# Shaping a minibinder against an HK97 gp10 family phage protein

A tyrosine stands near the end of the target's last helix, offering a binder both an aromatic ring to lean on and a hydroxyl to hydrogen-bond with. The target is an HK97 gp10 family phage protein from Bacillales, and its partner here was a 77-residue minibinder.

Target sequence: MARFGVDVEFIDKTKLLRGKVKKAMKDAVLDVTLDMKKVASASAPHASGFLEKNAQHNISVASQYVEGSVSFSAMHRGFNYAKWTHDANYKLGDKSKKKSGGKSKFGSGTVPVGKGYLENTLSINKVGYLNHLAEAYRDALS

Starting binder: SRREKIIELAKRFRDSLEDSIDPKTGKIRISPEMLEDALEIAEESKDDPELKAEAERVAFKKDIEEVVKEVEKKEKQ

In silico complex, binder last:
């Protein structure tokens, strides 16, 4: 019983391949998620720095999925103005005009400062991020 | 139809990869279906280098040009 290893060896090989692929995806999703946070923060309008300082990322790794996300929050008296600074039409203040916008290490596009700073980060750099994910899959499967 | 099965999995993986980044939600998500499809493609094609290369072209060939075309197509709808 303890020395009959055929089923155990098969299970270990399958577990190792799945583990390798999942680790590669976790690492690649983390890389992209951190870049998304950096670029979006550099493209967020400047108001005392609260948006930039309150940027957060999250990585969820479960048996069923790997997920990365970036979020912004700027609470003032129960109001989260981060959504407003992302979605609303407004004129950039002097400090925001001095920002050059974020640039991804996985792409060459500069994300404009202001409205849509998070959404534009993902859309402008989507190809670079997808290429990084595809490379990680390809490498883990070889 | 083993080849047909593997090519269908590669197409499904490609579509799922293109959908893994959602600018509207600020999220990137690798679904369990993507992981399972990648593993099945690798296992079923491991002994057939020409099939493996074809599956990889289908799964990963649509990176820059095809993603841009799909985004532009969605924006026109």
């Amino acid at each position: 019983m303890a020395r009959f290893g055929v089923d155990v060896e098969f299970i270990d090989k399958t577990k190792l391949l799945r583990g390798k692929v999942k680790k590669a995806m976790k690492d690649a999703v983390l890389d992209v998620t951190l870049d998304m946070k950096k670029v979006a923060s550099a493209s967020a309008p400047h108001a005392s720095g609260f948006l930039e300082k309150n940027a957060q990322h999250n990585i969820s790794v479960a048996s069923q999925y790997v997920e990365g996300s970036v979020s912004f929050s700027a609470m003032h008296r129960g109001f989260n103005y981060a959504k407003w600074t992302h979605d609303a039409n407004y004129k950039l203040g002097d400090k925001s005009k001095k920002k050059s916008g974020g640039k991804s290490k996985f792409g060459s596009g500069t994300v404009p400062v202001g409205k849509g700073y998070l959404e534009n980060t993902l859309s402008i750099n989507k190809v670079g991020y997808l290429n990084h994910l595809a490379e990680a899959y390809r490498d883990a499967l070889s | 139809s083993r080849r047909e099965k593997i090519i269908e999995l590669a197409k499904r993986f490609r579509d799922s990869l293109e959908d893994s980044i959602d600018p509207k939600t600020g999220k990137i998500r690798i679904s369990p279906e993507m992981l399972e499809d990648a593993l099945e493609i690798a296992e079923e094609s491991k002994d057939d280098p020409e099939l493996k290369a074809e599956a990889e072209r289908v799964a990963f060939k649509k990176d820059i040009e095809e993603v841009v075309k799909e985004v532009e197509k969605k924006e026109k709808q």

All structures and binding changes below were computed, and none was measured.

In the starting design, the binder's Phe13, Ile30, Met34, Ala38 and Phe60 gathered around that tyrosine, Tyr137. A binder loop carrying Ile21 and Pro23 lay against the target's helical stretch from Glu119 to Leu130. The binder's strand followed, its Gly26, Ile28 and Ile30 pairing backbone to backbone with the target's Val70, Gly68 and Val66.

Each variant was built on the best design so far and compared with it. Swaps always refer to binder positions.

## The strand and its neighbours

The first variant combined I28D and K46D, and their predicted effect was to reduce binding sharply. Ile28 had rested against the target's Val32 and Met36, while Lys46, in the binder's second helix, had no lasting contact. The variant could not be placed reliably on the target. Burying a carboxylate among nonpolar side chains is costly, which makes Asp28 the likelier cause, though the swaps were not separated.

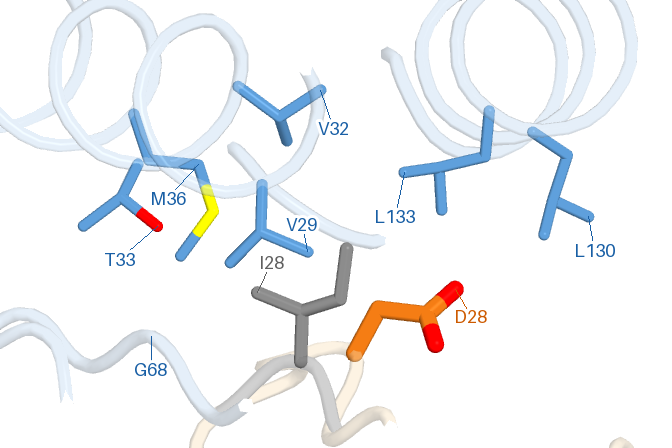
I28D laid onto the earlier pose near target Val32 and Met36, with the old side chain gray, the new one orange and target residues blue. Each close-up shows one of several predicted models, with close polar atoms joined by dashes; the discussion ignores those that don't recur across predictions.

Under K27H, computed affinity went down. Lys27, on the binder's strand, had only grazed the target's Glu67, Gly68, Ser69 and Leu122, yet histidine left the binding mode uncertain. A long, positive side chain may suit the neighbourhood of acidic Glu67, but such light contacts do not settle the reason.

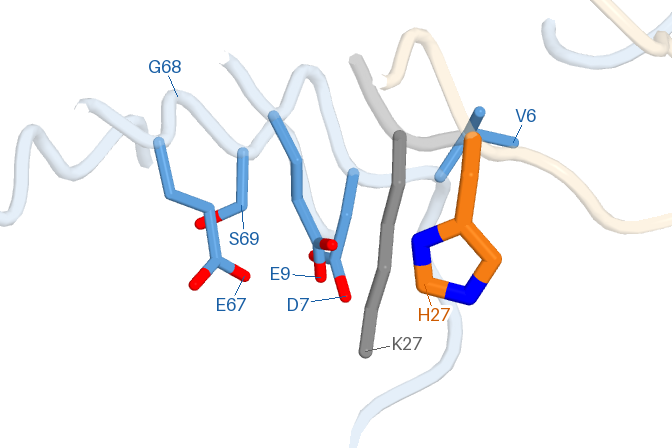
K27H beside target Asp7, Glu9, Glu67 and Ser69.

With F13P and I30F, the design was predicted to be about as good a binder as the start, which was retained. The pose, however, was different. In the binder's first helix, Pro13 lost the contact phenylalanine had made with target Tyr137. Ile30 had touched the target's Met25, Val29, Val66 and Tyr137, whereas Phe30 met its Val8, Leu130 and Leu133 and paired with the backbone of its Glu9 and Ile11. Similar outcomes can conceal quite different interfaces.

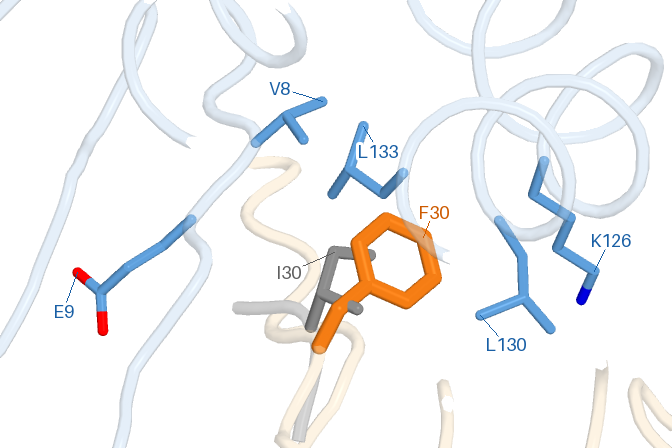
I30F near target Val8, Glu9, Leu130 and Leu133, with the old binder laid onto the new pose.

## The second helix and the loop

The modelled effect of L35S with A38L was to improve binding. In the binder's second helix, Leu35 had leaned on target Arg18 and Val21, while Ser35 hydrogen-bonded to target Tyr137. Leu38 kept alanine's contact with that tyrosine and also reached target Leu141. The new hydrogen bond, the wider nonpolar cover or both may have helped. Both swaps were carried forward.

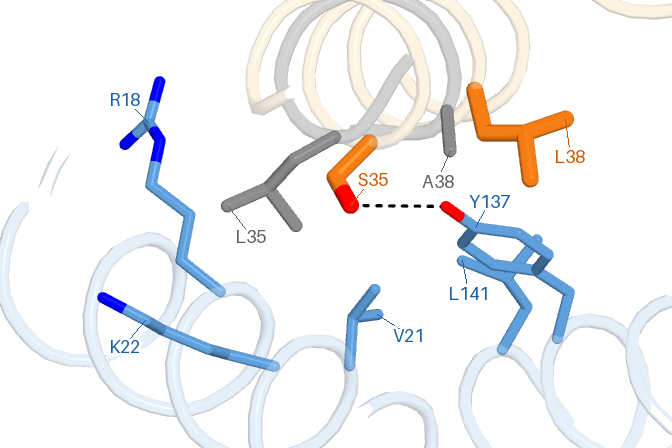
L35S and A38L among target Arg18, Val21, Tyr137 and Leu141.

Under P32E, predicted affinity rose greatly. Pro32, at the start of the binder's second helix, had sat against target Gln64 and Tyr65. Glu32 still touched Gln64 and added a backbone-to-backbone hydrogen bond with it. Proline has no amide hydrogen to donate, so replacing it probably let the strand pairing extend. The binder's Ile28 also traded target Met36 for closer contact with Gly68 and Leu133. This became the best design so far.

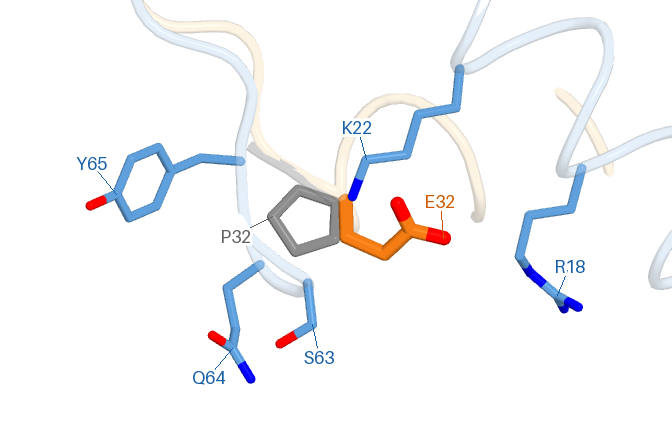
P32E beside target Ser63, Gln64 and Tyr65.

The I21Y variant was modelled as a far worse binder than the best design so far. In the binder's loop, Ile21 had nestled among target Leu122, Lys126, Tyr129 and Leu130. Tyrosine lost Leu130, although it reached target Met36 and hydrogen-bonded to the backbone of Leu122. The binder's Leu17, Glu18 and Pro23 all gave up contacts, suggesting that the larger ring fitted only at its neighbours' expense.

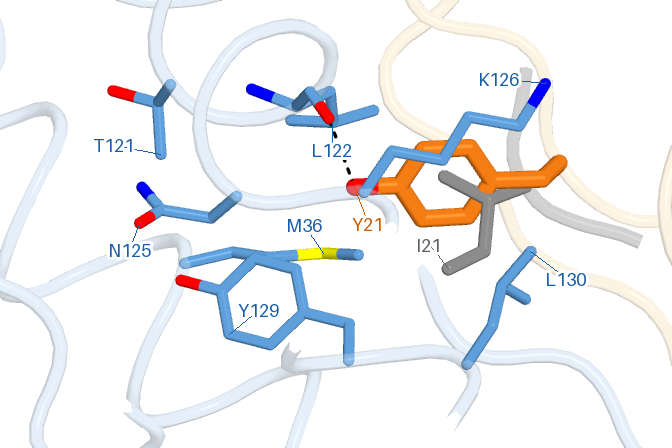
I21Y among target Met36, Leu122, Lys126, Tyr129 and Leu130.

What E32L and S35L did to computed binding was reduce it steeply. Leu32 kept the backbone bond to target Gln64 and touched Met25. Leu35 exchanged serine's hydrogen bond for nonpolar contact with the target's Met25, Leu133, Ala134 and Tyr137. Meanwhile, binder Ile21 lost target Tyr129, and binder Ile28 moved from target Val29 and Leu133 to Met36. The leucines may have disturbed the fit of the loop and strand.

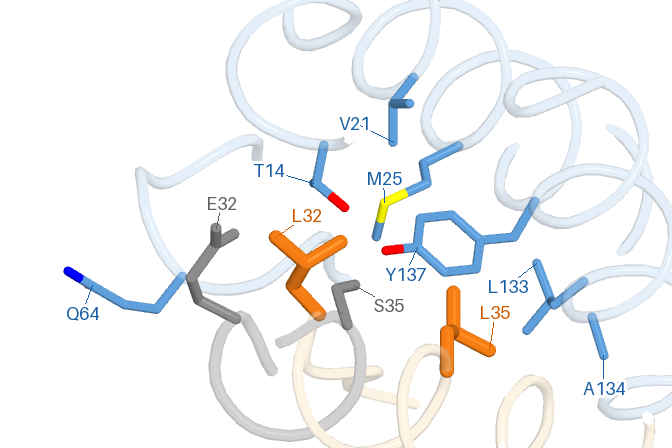
E32L and S35L near target Met25, Gln64, Leu133 and Tyr137.

Under I21G and K27Y, expected affinity fell a long way. No dependable pose emerged. Glycine removed the side chain that had filled the space by target Leu122 and Leu130, and tyrosine replaced a lysine lying across target Glu67 and Ser69. Both positions had already proved sensitive alone, so either swap could have contributed.

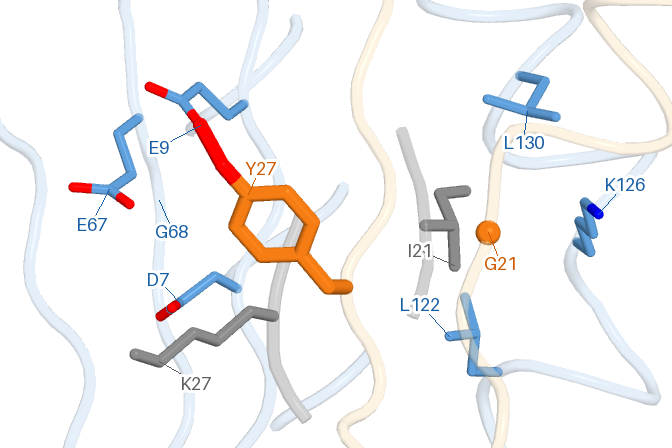
K27Y and I21G with target Glu67, Leu122, Lys126 and Leu130.

The P23N variant was a worse predicted binder than the best design so far. Pro23 had touched target Glu119, Leu122 and Ser123, and asparagine lost the contact with Glu119. Proline's ring may also have steadied the binder's loop, a useful contrast with position 32, where proline appeared to block a backbone bond.

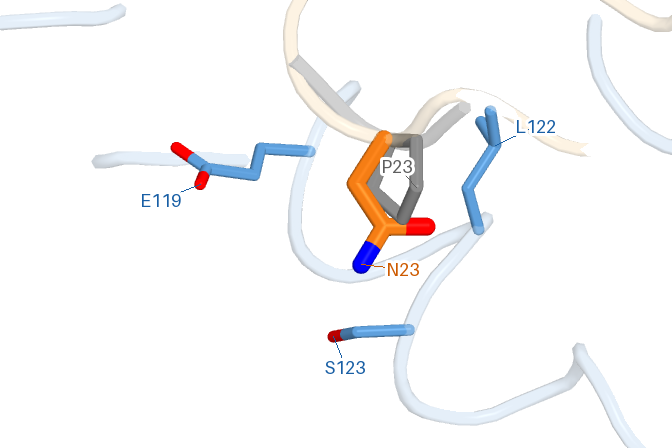
P23N against target Glu119, Leu122 and Ser123.

Together, E32P and S35A greatly reduced modelled binding. Pro32 lost the backbone bond and merely brushed target Gln64, while Ala35 touched target Met25 and had no hydroxyl to offer Tyr137. Farther off, the salt bridge from binder Lys24 to target Glu119 disappeared. Undoing P32E could account for a large loss by itself, so alanine's share remained unknown.

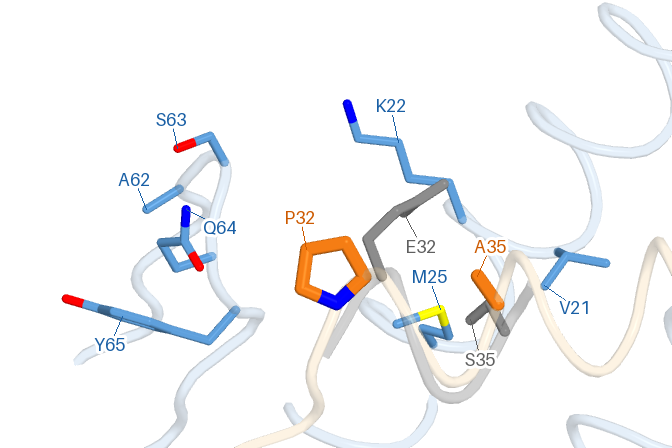
E32P and S35A near target Met25, Gln64 and Tyr65.

Under E32S and K61E, predicted affinity held roughly steady. Ser32 made the same backbone bond and contact with target Gln64 as glutamate had, and binder loop position 61 had no consistent partner before or after. This supported the idea that the backbone at position 32 mattered more than its charge. Neither swap was kept.

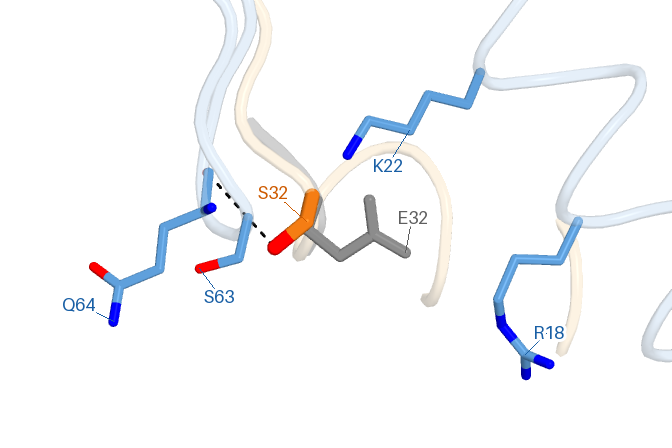
E32S near target Arg18, Lys22, Ser63 and Gln64.

## The loop and strand along the nonpolar face

The variant carrying I21W and P23K was computed to be a far worse binder than the best design so far. Its position on the target was unresolved. The binder's compact Ile21 and Pro23 had both lain against target Leu122. Tryptophan may have been too bulky there, as tyrosine seemed to be, and lysine may have loosened the loop.

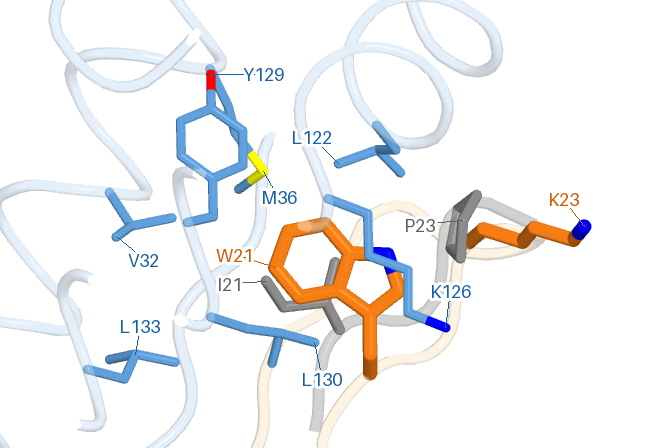
I21W and P23K with target Met36, Leu122, Lys126 and Tyr129.

The predicted effect of G26M with I28N was to weaken binding severely. Gly26 had paired with the backbone of target Val70, and Ile28 with that of Gly68, its side chain tucked against target Val29, Val32 and Leu133. The variant gave no trustworthy complex to inspect. Asparagine, like aspartate earlier, probably suited this oily patch poorly, and methionine may have crowded the space where glycine had fitted.

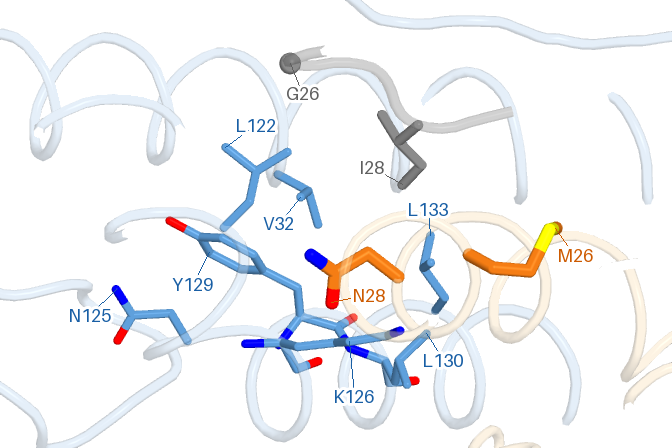
I28N and G26M laid onto the earlier pose near target Val32, Leu122, Tyr129 and Leu133.

Under I30F and E32Q, computed affinity dropped sharply. Ile30 had touched target Met25 and paired with Val66, but the variant found no convincing placement. Glutamine can make the same backbone bond as glutamate, so suspicion falls on the aromatic ring. The earlier Phe30 variant had held level only in another pose, which fits that inference without proving it.

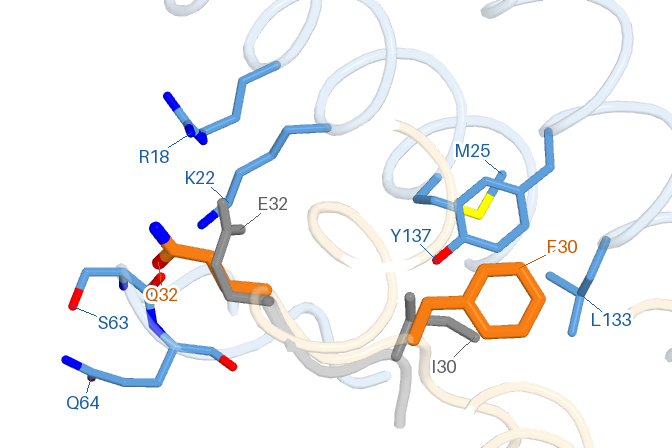
I30F and E32Q laid onto the earlier pose near target Met25, Gln64, Leu133 and Tyr137.

With I30M and M34Q, the design was a far worse binder in the prediction. Met30 reached beyond target Met25 to Val29, Leu133 and Tyr137. In the binder's second helix, Gln34 hydrogen-bonded to Tyr137, which Met34 had only skimmed. However, binder Ser35 lost its own bond to that tyrosine, and binder Leu17 lost target Leu130 as binder Ile64 gained it. The added contacts may have displaced more useful ones.

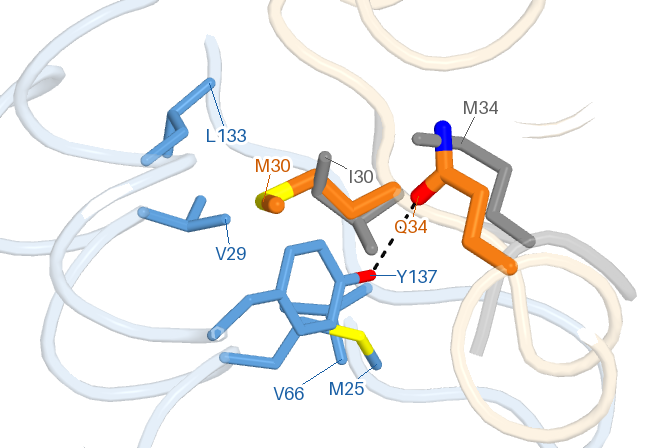
I30M and M34Q among target Met25, Val29, Leu133 and Tyr137.

What I21D and I30V did to modelled binding was cut it heavily. Asp21 formed a salt bridge with target Lys126 but gave up Leu122, Tyr129 and Leu130. Val30 lost target Met25 and the backbone pairing with Val66, and scarcely reached Leu133. The pose shifted as well. The new charge pair apparently could not make up for the lost packing and strand contact.

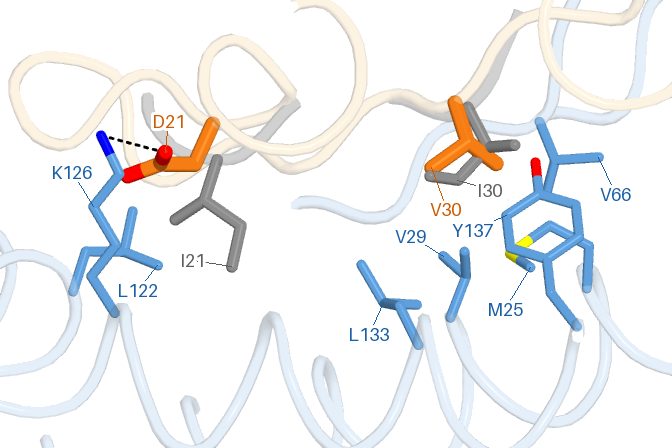
I30V and I21D with target Met25, Val66, Leu122 and Lys126.

## The flanking helices and the end of the strand

Under E18R and S31Y, predicted affinity went far down. Glu18, in the binder's first helix, had hydrogen-bonded through its backbone to target Lys126, and Ser31 had lightly touched target Gln64 and Tyr65. No reliable pose remained. Arginine might have been repelled by Lys126, or tyrosine might have crowded the strand's end, but the contacts could not tell these apart.

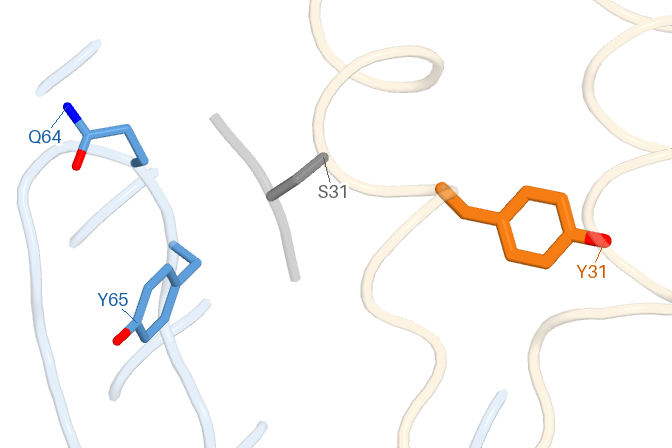
S31Y laid onto the earlier pose beside target Gln64 and Tyr65.

The variant with E18A and I64L was predicted to be a better binder than the best design so far. Ala18 preserved the backbone bond to target Lys126, which needed no glutamate side chain. In the binder's fourth helix, Leu64 settled against target Leu130, where Ile64 had made no stable contact, although binder Lys27 lost target Ser69. Leucine's different branching plausibly improved the nonpolar fit, but neither swap was tested alone. Both were kept.

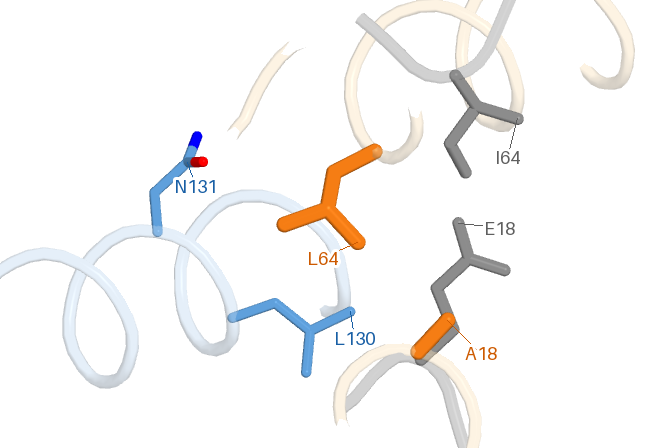
E18A and I64L with target Leu130 and Asn131.

## The interface as a whole

That variant was the best overall. It carried E18A, P32E, L35S, A38L and I64L, had a confidently modelled interface, and was predicted to bind far better than the start.

Final binder: SRREKIIELAKRFRDSLADSIDPKTGKIRISEEMSEDLLEIAEESKDDPELKAEAERVAFKKDLEEVVKEVEKKEKQ

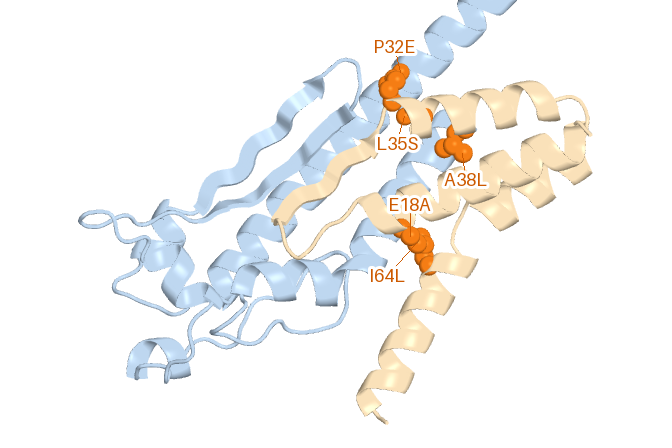
The whole final complex, with the target pale blue, the binder pale orange and side chains that differ from the start as orange spheres.

The predictions favored a binder strand paired with the target's Val70, Gly68, Val66 and Gln64 through positions 26, 28, 30 and 32. The best designs kept glycine at 26, lysine at 27 beside target Glu67, and isoleucines at 28 and 30 facing the target's nonpolar helical surface. Position 32 appeared to need a free backbone amide, with glutamate or serine both serving. In the binder's loop, the preference was for isoleucine at 21 and proline at 23.

Around target Tyr137, the favored combination was a small hydrogen-bonding serine at 35 and leucine at 38, alongside the binder's Phe13 and Phe60. Alanine at 18 with leucine at 64 was also favored, the leucine adding cover over target Leu130.

The predictions argued most directly against proline at 32, tyrosine at 21, asparagine at 23 and histidine at 27. Paired swaps also cautioned against polar residues at 28, other replacements for isoleucine at 21 or 30, and leucines at both 32 and 35. Several variants gained contacts locally and still fared far worse, so a new contact is best judged together with what the rest of the interface gives up.